# Designing a minibinder against an ACT domain-containing protein

The binder covers a patch of strands and loops on an ACT domain-containing protein from Methanobacteriales, with hydrophobic side chains beside a cluster of arginines. The starting minibinder, 65 residues long, lays its second helix across this patch and pairs a short strand with the target's last strand. All structures and binding effects here are computed, not measured in a laboratory.

Target sequence: MRLNLVIELRDAPGQLVSVLEPLGSTGVNIVTVIHERDREYGPVVPVQLTVEGDRETLDAAIGRLQEQGVNIIEMDGAPLREKFTTILIGDIAEGDLQETVEAVNSVQGASVLDLSLRMSEGRSAARITVEAEHGSRDEVLRRINEAAMERNLLLVSEV

Starting binder: SEEEREFAKLLAELRKAEREVEEEGRRKGMSPEEVLDAILDAFAKIGAKFMGKPPEPRQVKFPFQ

The two are predicted to dock like this:
């Protein structure tokens, strides 16, 4: 399987090689490297990588980049850390929100950033904004959906 | 079934409201937070219109942005 990354490197000689050599030692196949040298980005330059391997090998490669302190800013066209919004619709009690927040915060790499409640006669809507590491989104949404189903709430989520 | 038809109406109204708020937000230069607040207000009002109808508690996905 293939993974597309965008990383940031210092604009200094040998930085690309110093990152690619350890990356290759994980066993990934480095398919494509795109290094945009004709743009000014201050002290850092974005580099696009396409790597190939099995899931375990790709996870090891990501871990190696993180251990080196390499800033990964995109993964398969999505930011590495993502923010997403969910909305609950229905008759929302205060305890329902607390349990939902606790469910989100129980997921490793996820936390609630913001909670907003709106009231209409007999019905409410609550917005929950989550920040999560890449790959945690589906588990977070599953946990919120479980809480919503128990309380007869409709969950609307971002794509 | 009738329940499925009513649920589809709710989803269509929610999607229409979401798209209208986002389009207006782009025209007016609203911040992302302002747009999400407006979406939340619209969803609360729409939900009130469908009170007493049995929406199946499900996750649905909107593109919000």

Every mutation is in the binder, and each design is compared with its parent, the best design up to that point.

## Helix 2 on the target's sheet

The first design looks at A44->K. Predicted call: reduces binding. The parent's alanine packs against the target's R118, whereas the variant cannot be placed reliably. A long, positive side chain probably crowds and repels that arginine.

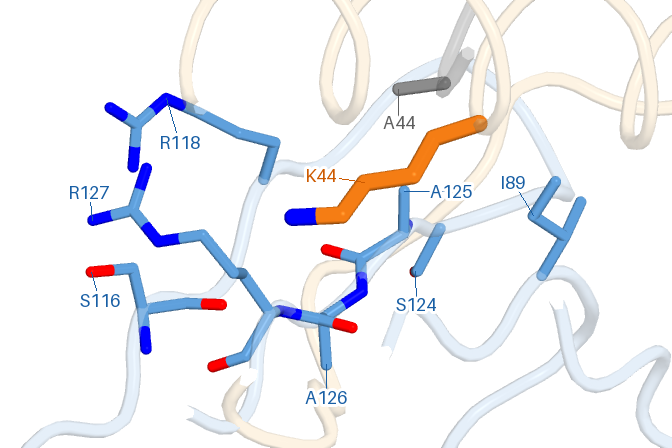
A44->K laid onto the parent's pose, with the old side chain gray, the new one orange and target residues, including R118, blue. These views use one predicted model apiece and draw its polar contacts as dashes; the text goes by what most predictions agree on, which may be fewer bonds.

As for L36->Q, the binder is predicted to bind about as well as before, and the parent stays. Both residues pack on the target's R127 and hydrogen-bond to it through the backbone, so this contact does not seem to need a hydrophobic side chain.

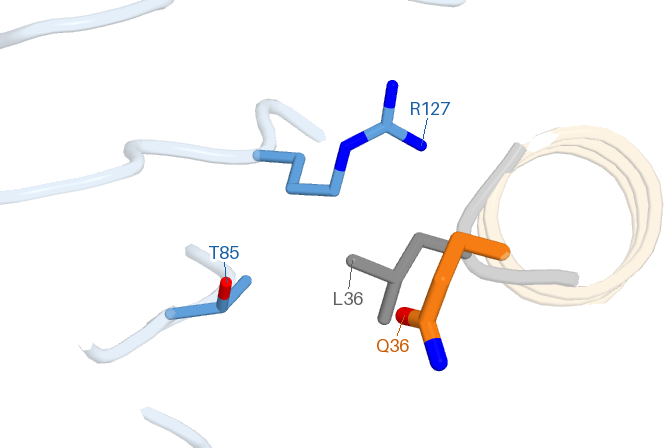
L36->Q with the target's T85 and R127.

## Helix 2 and the binder's C-terminal segment

For I39->V with V60->T, the predicted binding outlook is negative, with no dependable pose. In the parent, I39 only grazes the target's I87, while strand residue V60 packs on target V156 and pairs with the backbone of L155 and S157. Threonine would add a hydroxyl to a greasy contact, but either mutation could be responsible.

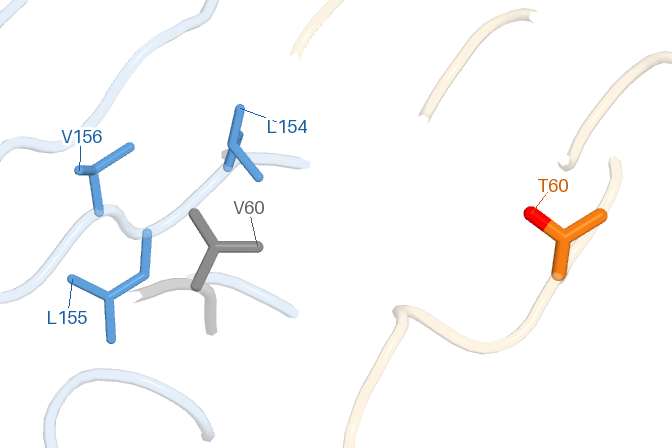
V60->T on the parent's pose, with target L154, L155 and V156.

Next comes L36->K with R58->S. Predicted call: weakens binding. The pose becomes uncertain. Lysine would put a positive charge beside the target's R127, and loop residue R58 bonds to target L155 through its backbone, which serine could also do. Repulsion is plausible but is not tested alone.

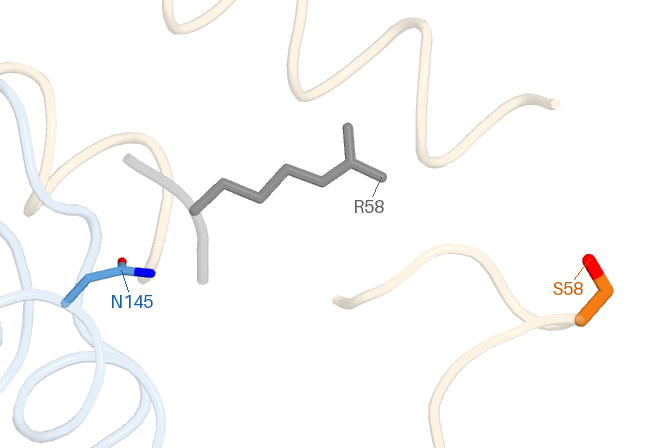
R58->S on the parent's pose, with target N145.

With F43->W, the binder is expected to bind much as before, so the parent is kept. Phenylalanine packs on the target's I87, I89 and V156; tryptophan touches I87 and R127, and the pose shifts. Helix 1 gains contacts with target V156 and E158, while binder D37, R58 and Q59 lose contacts. The gains and losses appear to cancel.

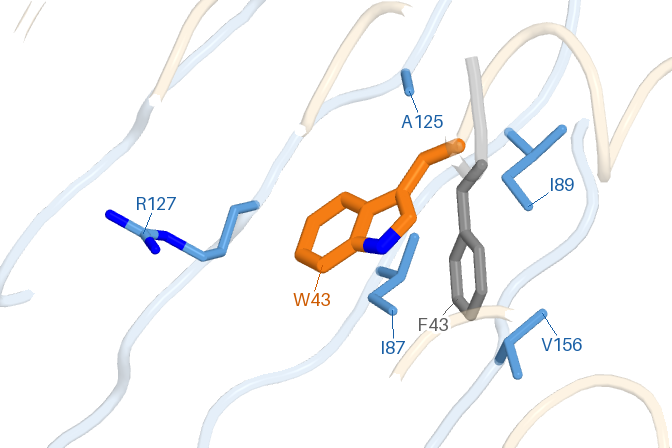
F43->W with target I87, I89, R127 and V156.

The modelled outlook for A48->L with F62->H is weaker binding, without a settled pose. The parent's A48 packs on the target's R123, and F62 on V156. Leucine may crowd the first contact, or the more polar histidine may suit the second poorly.

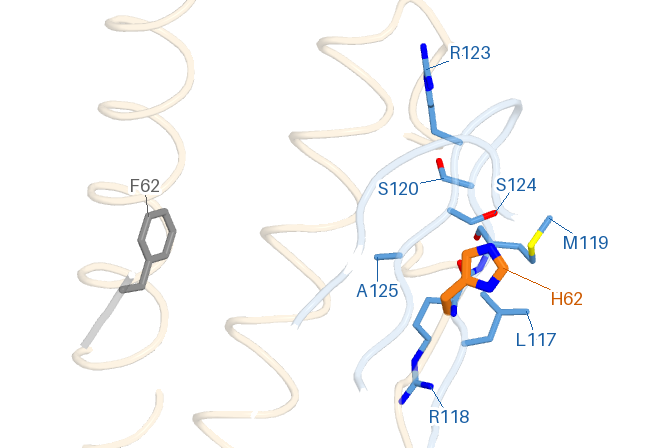
F62->H on the parent's pose, with target R118, S120 and R123.

Another design combines L36->F and L40->A. Predicted call: reduces binding. No convincing complex emerges. Binder L40 normally nestles among the target's S116, R118, A125, A126 and R127, so alanine probably leaves a gap, though the added ring beside R127 may also matter.

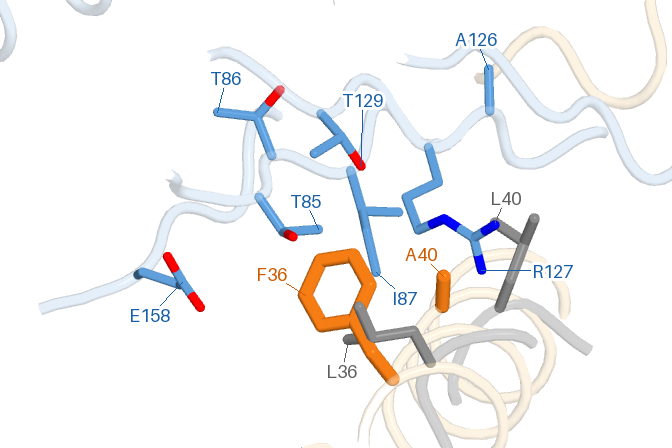
L40->A and L36->F on the parent's pose, with target I87, A126 and R127.

As for F64->A, the model has the binder binding worse and cannot place it with confidence. This ring in the binder's tail covers the target's I87, V156 and E158. A methyl group presumably buries too little of that surface.

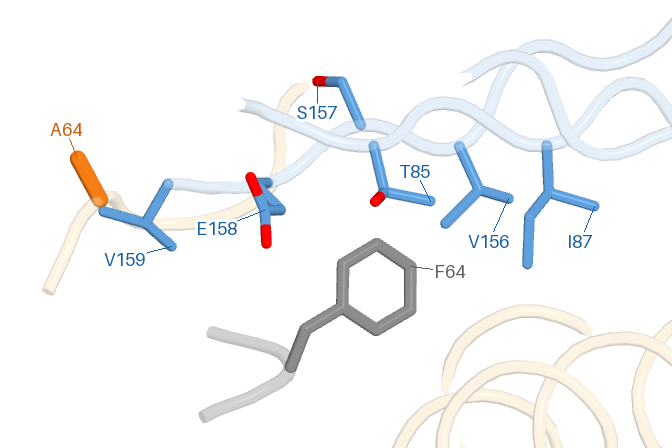
F64->A on the parent's pose, with target I87, V156 and E158.

For F62->Y, the predicted outlook is negative, and the pose is unreliable. The parent's phenylalanine rests on the target's V156 while its backbone pairs with S157 and V159. Tyrosine adds only a hydroxyl, suggesting little tolerance for polarity or extra length here.

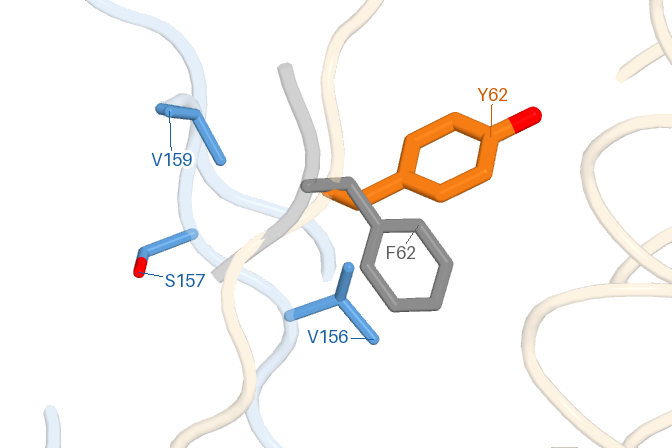
F62->Y with target V156, S157 and V159.

The next design carries L40->Y. Predicted call: lowers binding. Leucine's fit around the target's A125 and A126 gives way to an ill-defined pose. The space may be too tight for a rigid ring with a polar tip.

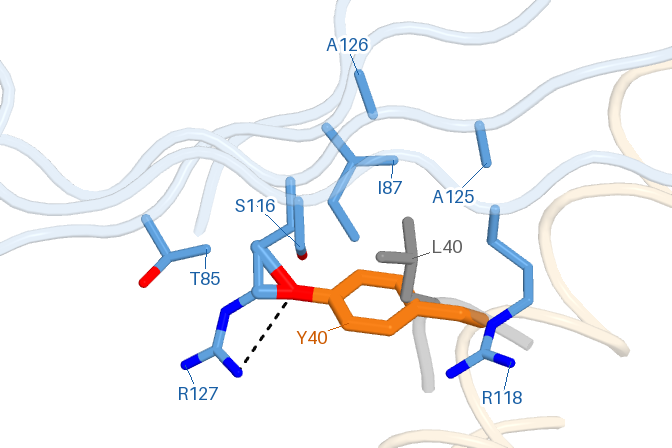
L40->Y with target R118, A125, A126 and R127.

With G47->Y and V60->T, the binder is predicted to bind worse, with no trustworthy placement. Helix 2's G47 lies just within reach of the target's I89 and R123, where tyrosine could clash. V60->T again alters the contact with target V156, and again its own effect cannot be separated.

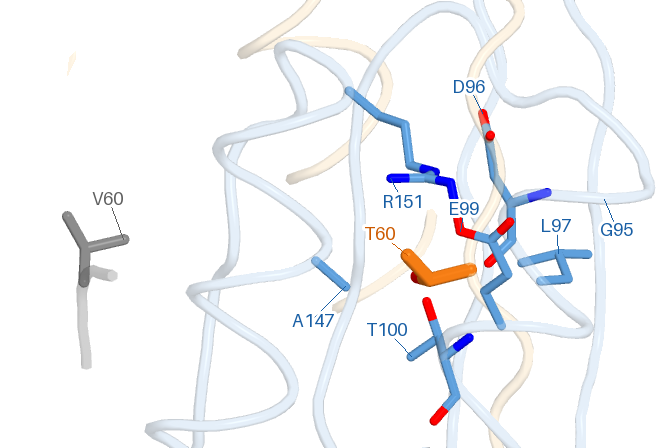
V60->T on the parent's pose, with target D96, L97 and R151.

## Helix 2 and the target's arginine-bearing loop

For M51->R, the predicted binding outlook is positive, and this design becomes the parent. Methionine, just past helix 2, packs on the target's R123; arginine instead brings a like charge close to it. That would normally be unfavorable, so the contacts do not explain the gain.

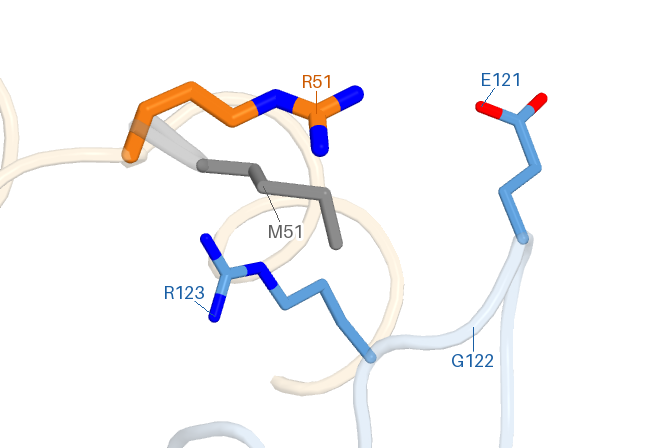
M51->R with target E121, G122 and R123.

L40->N comes paired with A48->Q. Predicted call: greatly reduces binding. The variant has no reliable pose. Asparagine puts a polar amide where leucine packs, now also against the target's I87, and glutamine adds bulk beside target R123. Either could contribute.

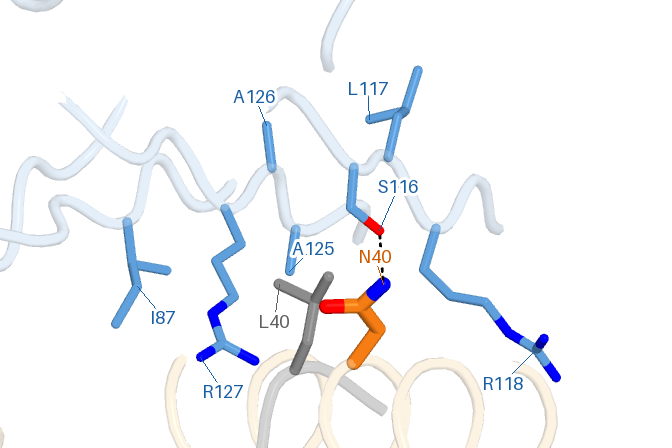
L40->N with target I87, R118, A125 and R127.

As for G47->E with R51->Y, the binder is expected to bind far worse, and its position is unresolved. Glutamate introduces bulk and charge near the target's hydrophobic I89, while tyrosine removes the recently favored arginine beside target R123. The pair leaves the cause open.

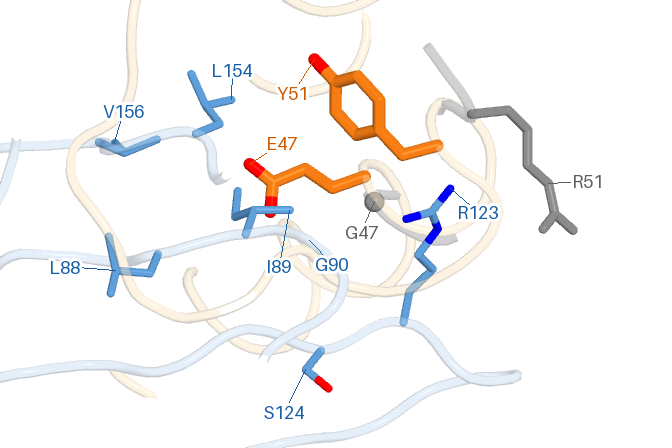
G47->E and R51->Y on the parent's pose, with target I89 and R123.

The computed outlook for L40->R is strongly negative, with no credible pose. Leucine packs between the target's R118 and R127, where another arginine probably meets repulsion and crowding. Every replacement so far is consistent with a need for a medium-sized, nonpolar side chain.

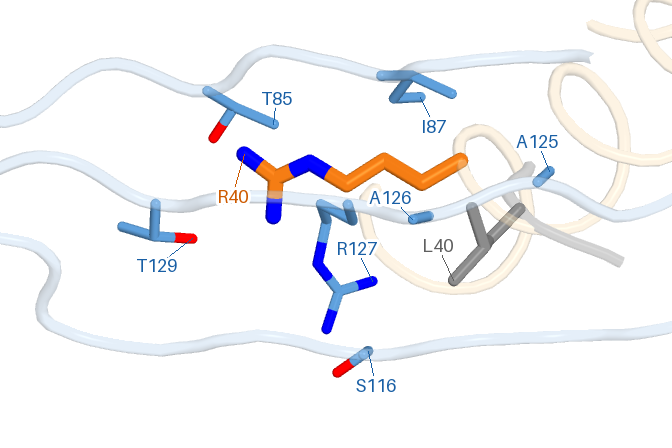
L40->R with target I87, A125, A126 and R127.

## The rim and the strand pairing

This design joins P32->R and P55->L. Predicted call: greatly enhances binding. It becomes the parent. Neither proline has a steady target contact, but R32, early in helix 2, forms a salt bridge with the target's E158; loop residue L55 still has no steady contact. Elsewhere, binder L10 gains packing on target L154, A44 reaches target E121 and S124, and R51's close approach to target R123 disappears. The salt bridge is an appealing explanation, though both mutations may contribute.

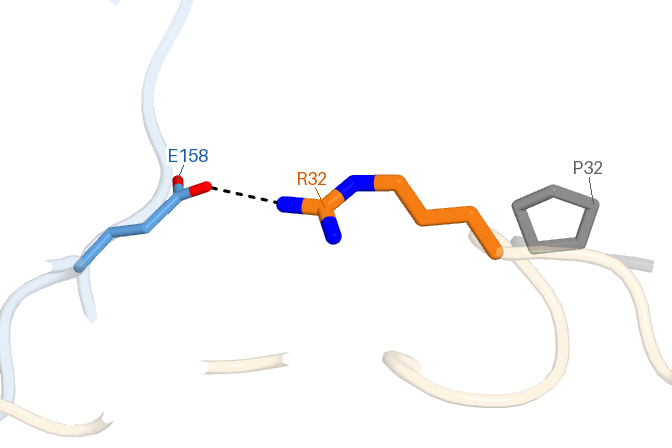
P32->R with target E158.

With R32->Y, the binder is predicted to end up binding far worse. Tyrosine only brushes the target's T85 and E158, the salt bridge is gone, and contacts with target E121 and G122 also drop away. This supports a role for the positive charge at position 32.

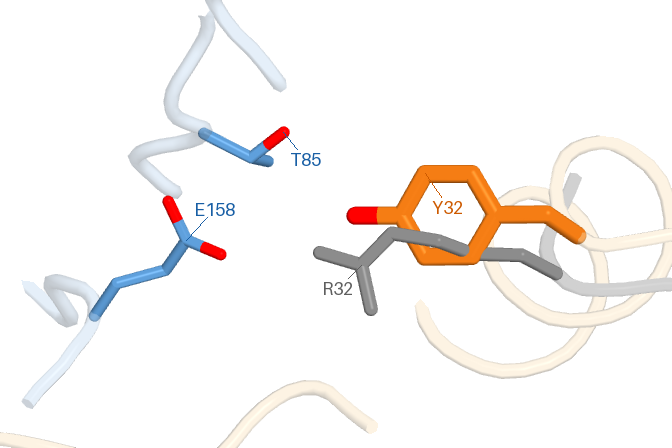
R32->Y with target T85 and E158.

For L10->M in helix 1, the predicted outlook is positive, and the mutation is carried forward. Leucine packs on the target's L154, whereas methionine only skims L154 and R123. Binder L11 takes up packing on L154, and the backbones of binder F50 and K53 hydrogen-bond to R123, while contacts with target E121 and S124 are lost. The benefit may come from this resettling.

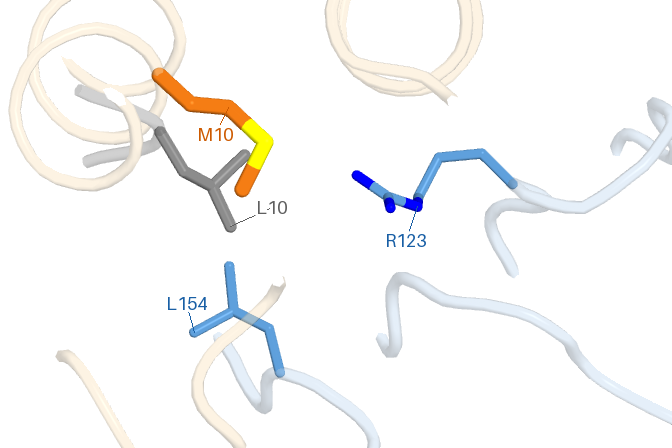
L10->M with target R123 and L154.

G47->A is combined with F62->A. Predicted call: sharply reduces binding. A47 packs on the target's R123, which glycine hardly reaches. A62 keeps the backbone bonds to target S157 and V159 but loses the packing on V156, and binder L11 and L55 lose contact with target L154. The missing ring is a likely cause, although it is not isolated here.

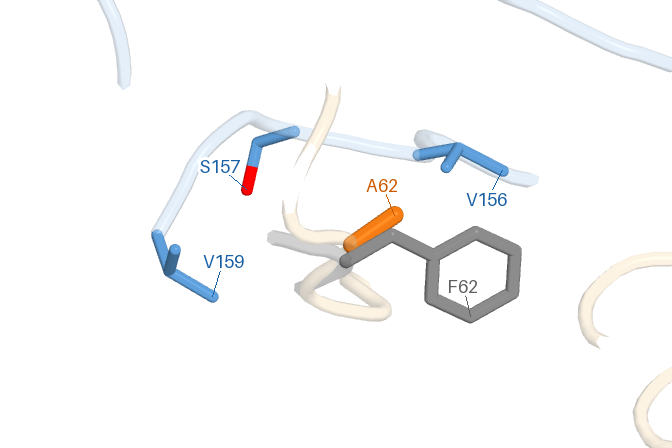
F62->A with target V156, S157 and V159.

## What the target favors

The best design overall carries L10->M, P32->R, M51->R and P55->L. It is predicted to bind far better than the starting binder, with a confidently modelled interface.

Final binder: SEEEREFAKMLAELRKAEREVEEEGRRKGMSREEVLDAILDAFAKIGAKFRGKPLEPRQVKFPFQ

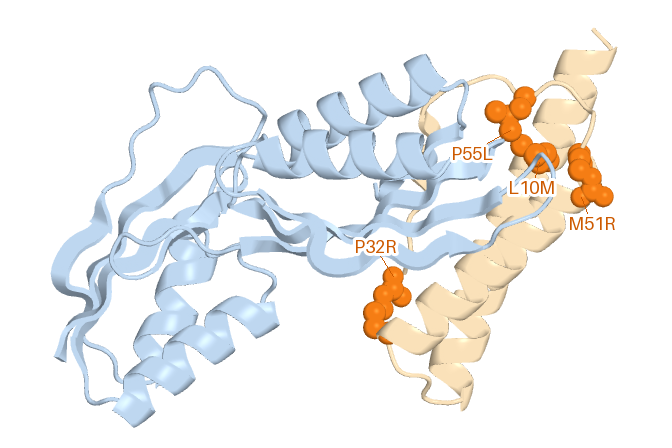
The final complex, with the target pale blue, the binder pale orange and the side chains that differ from the start as orange spheres.

The predictions favor a hydrophobic core on helix 2: leucine at 40 over the target's A125 and A126, an aromatic ring at 43 against target I87, and a small residue at 44 beside target R118. Binder D37 and D41 complement the target's R127 and R118 with negative charge, while position 36 tolerates glutamine.

Along the target's L155 to V159, the models favor backbone pairing through binder residues 58, 60 and 62, with V60, F62 and F64 covering target V156. In the final model, binder F7, L11 and L55 also pack on target L154. Methionine at 10 and arginine at 32 and 51 are preferred, although none makes a firm contact in that model, including R32's earlier salt bridge.

The predictions argue against positive charge at 40 or 44, tyrosine at 32, 40 or 62, and shrinking F64. Changes at 47, 48 and 60 appear only in paired mutations that are predicted to weaken binding, so caution there rests on thinner evidence.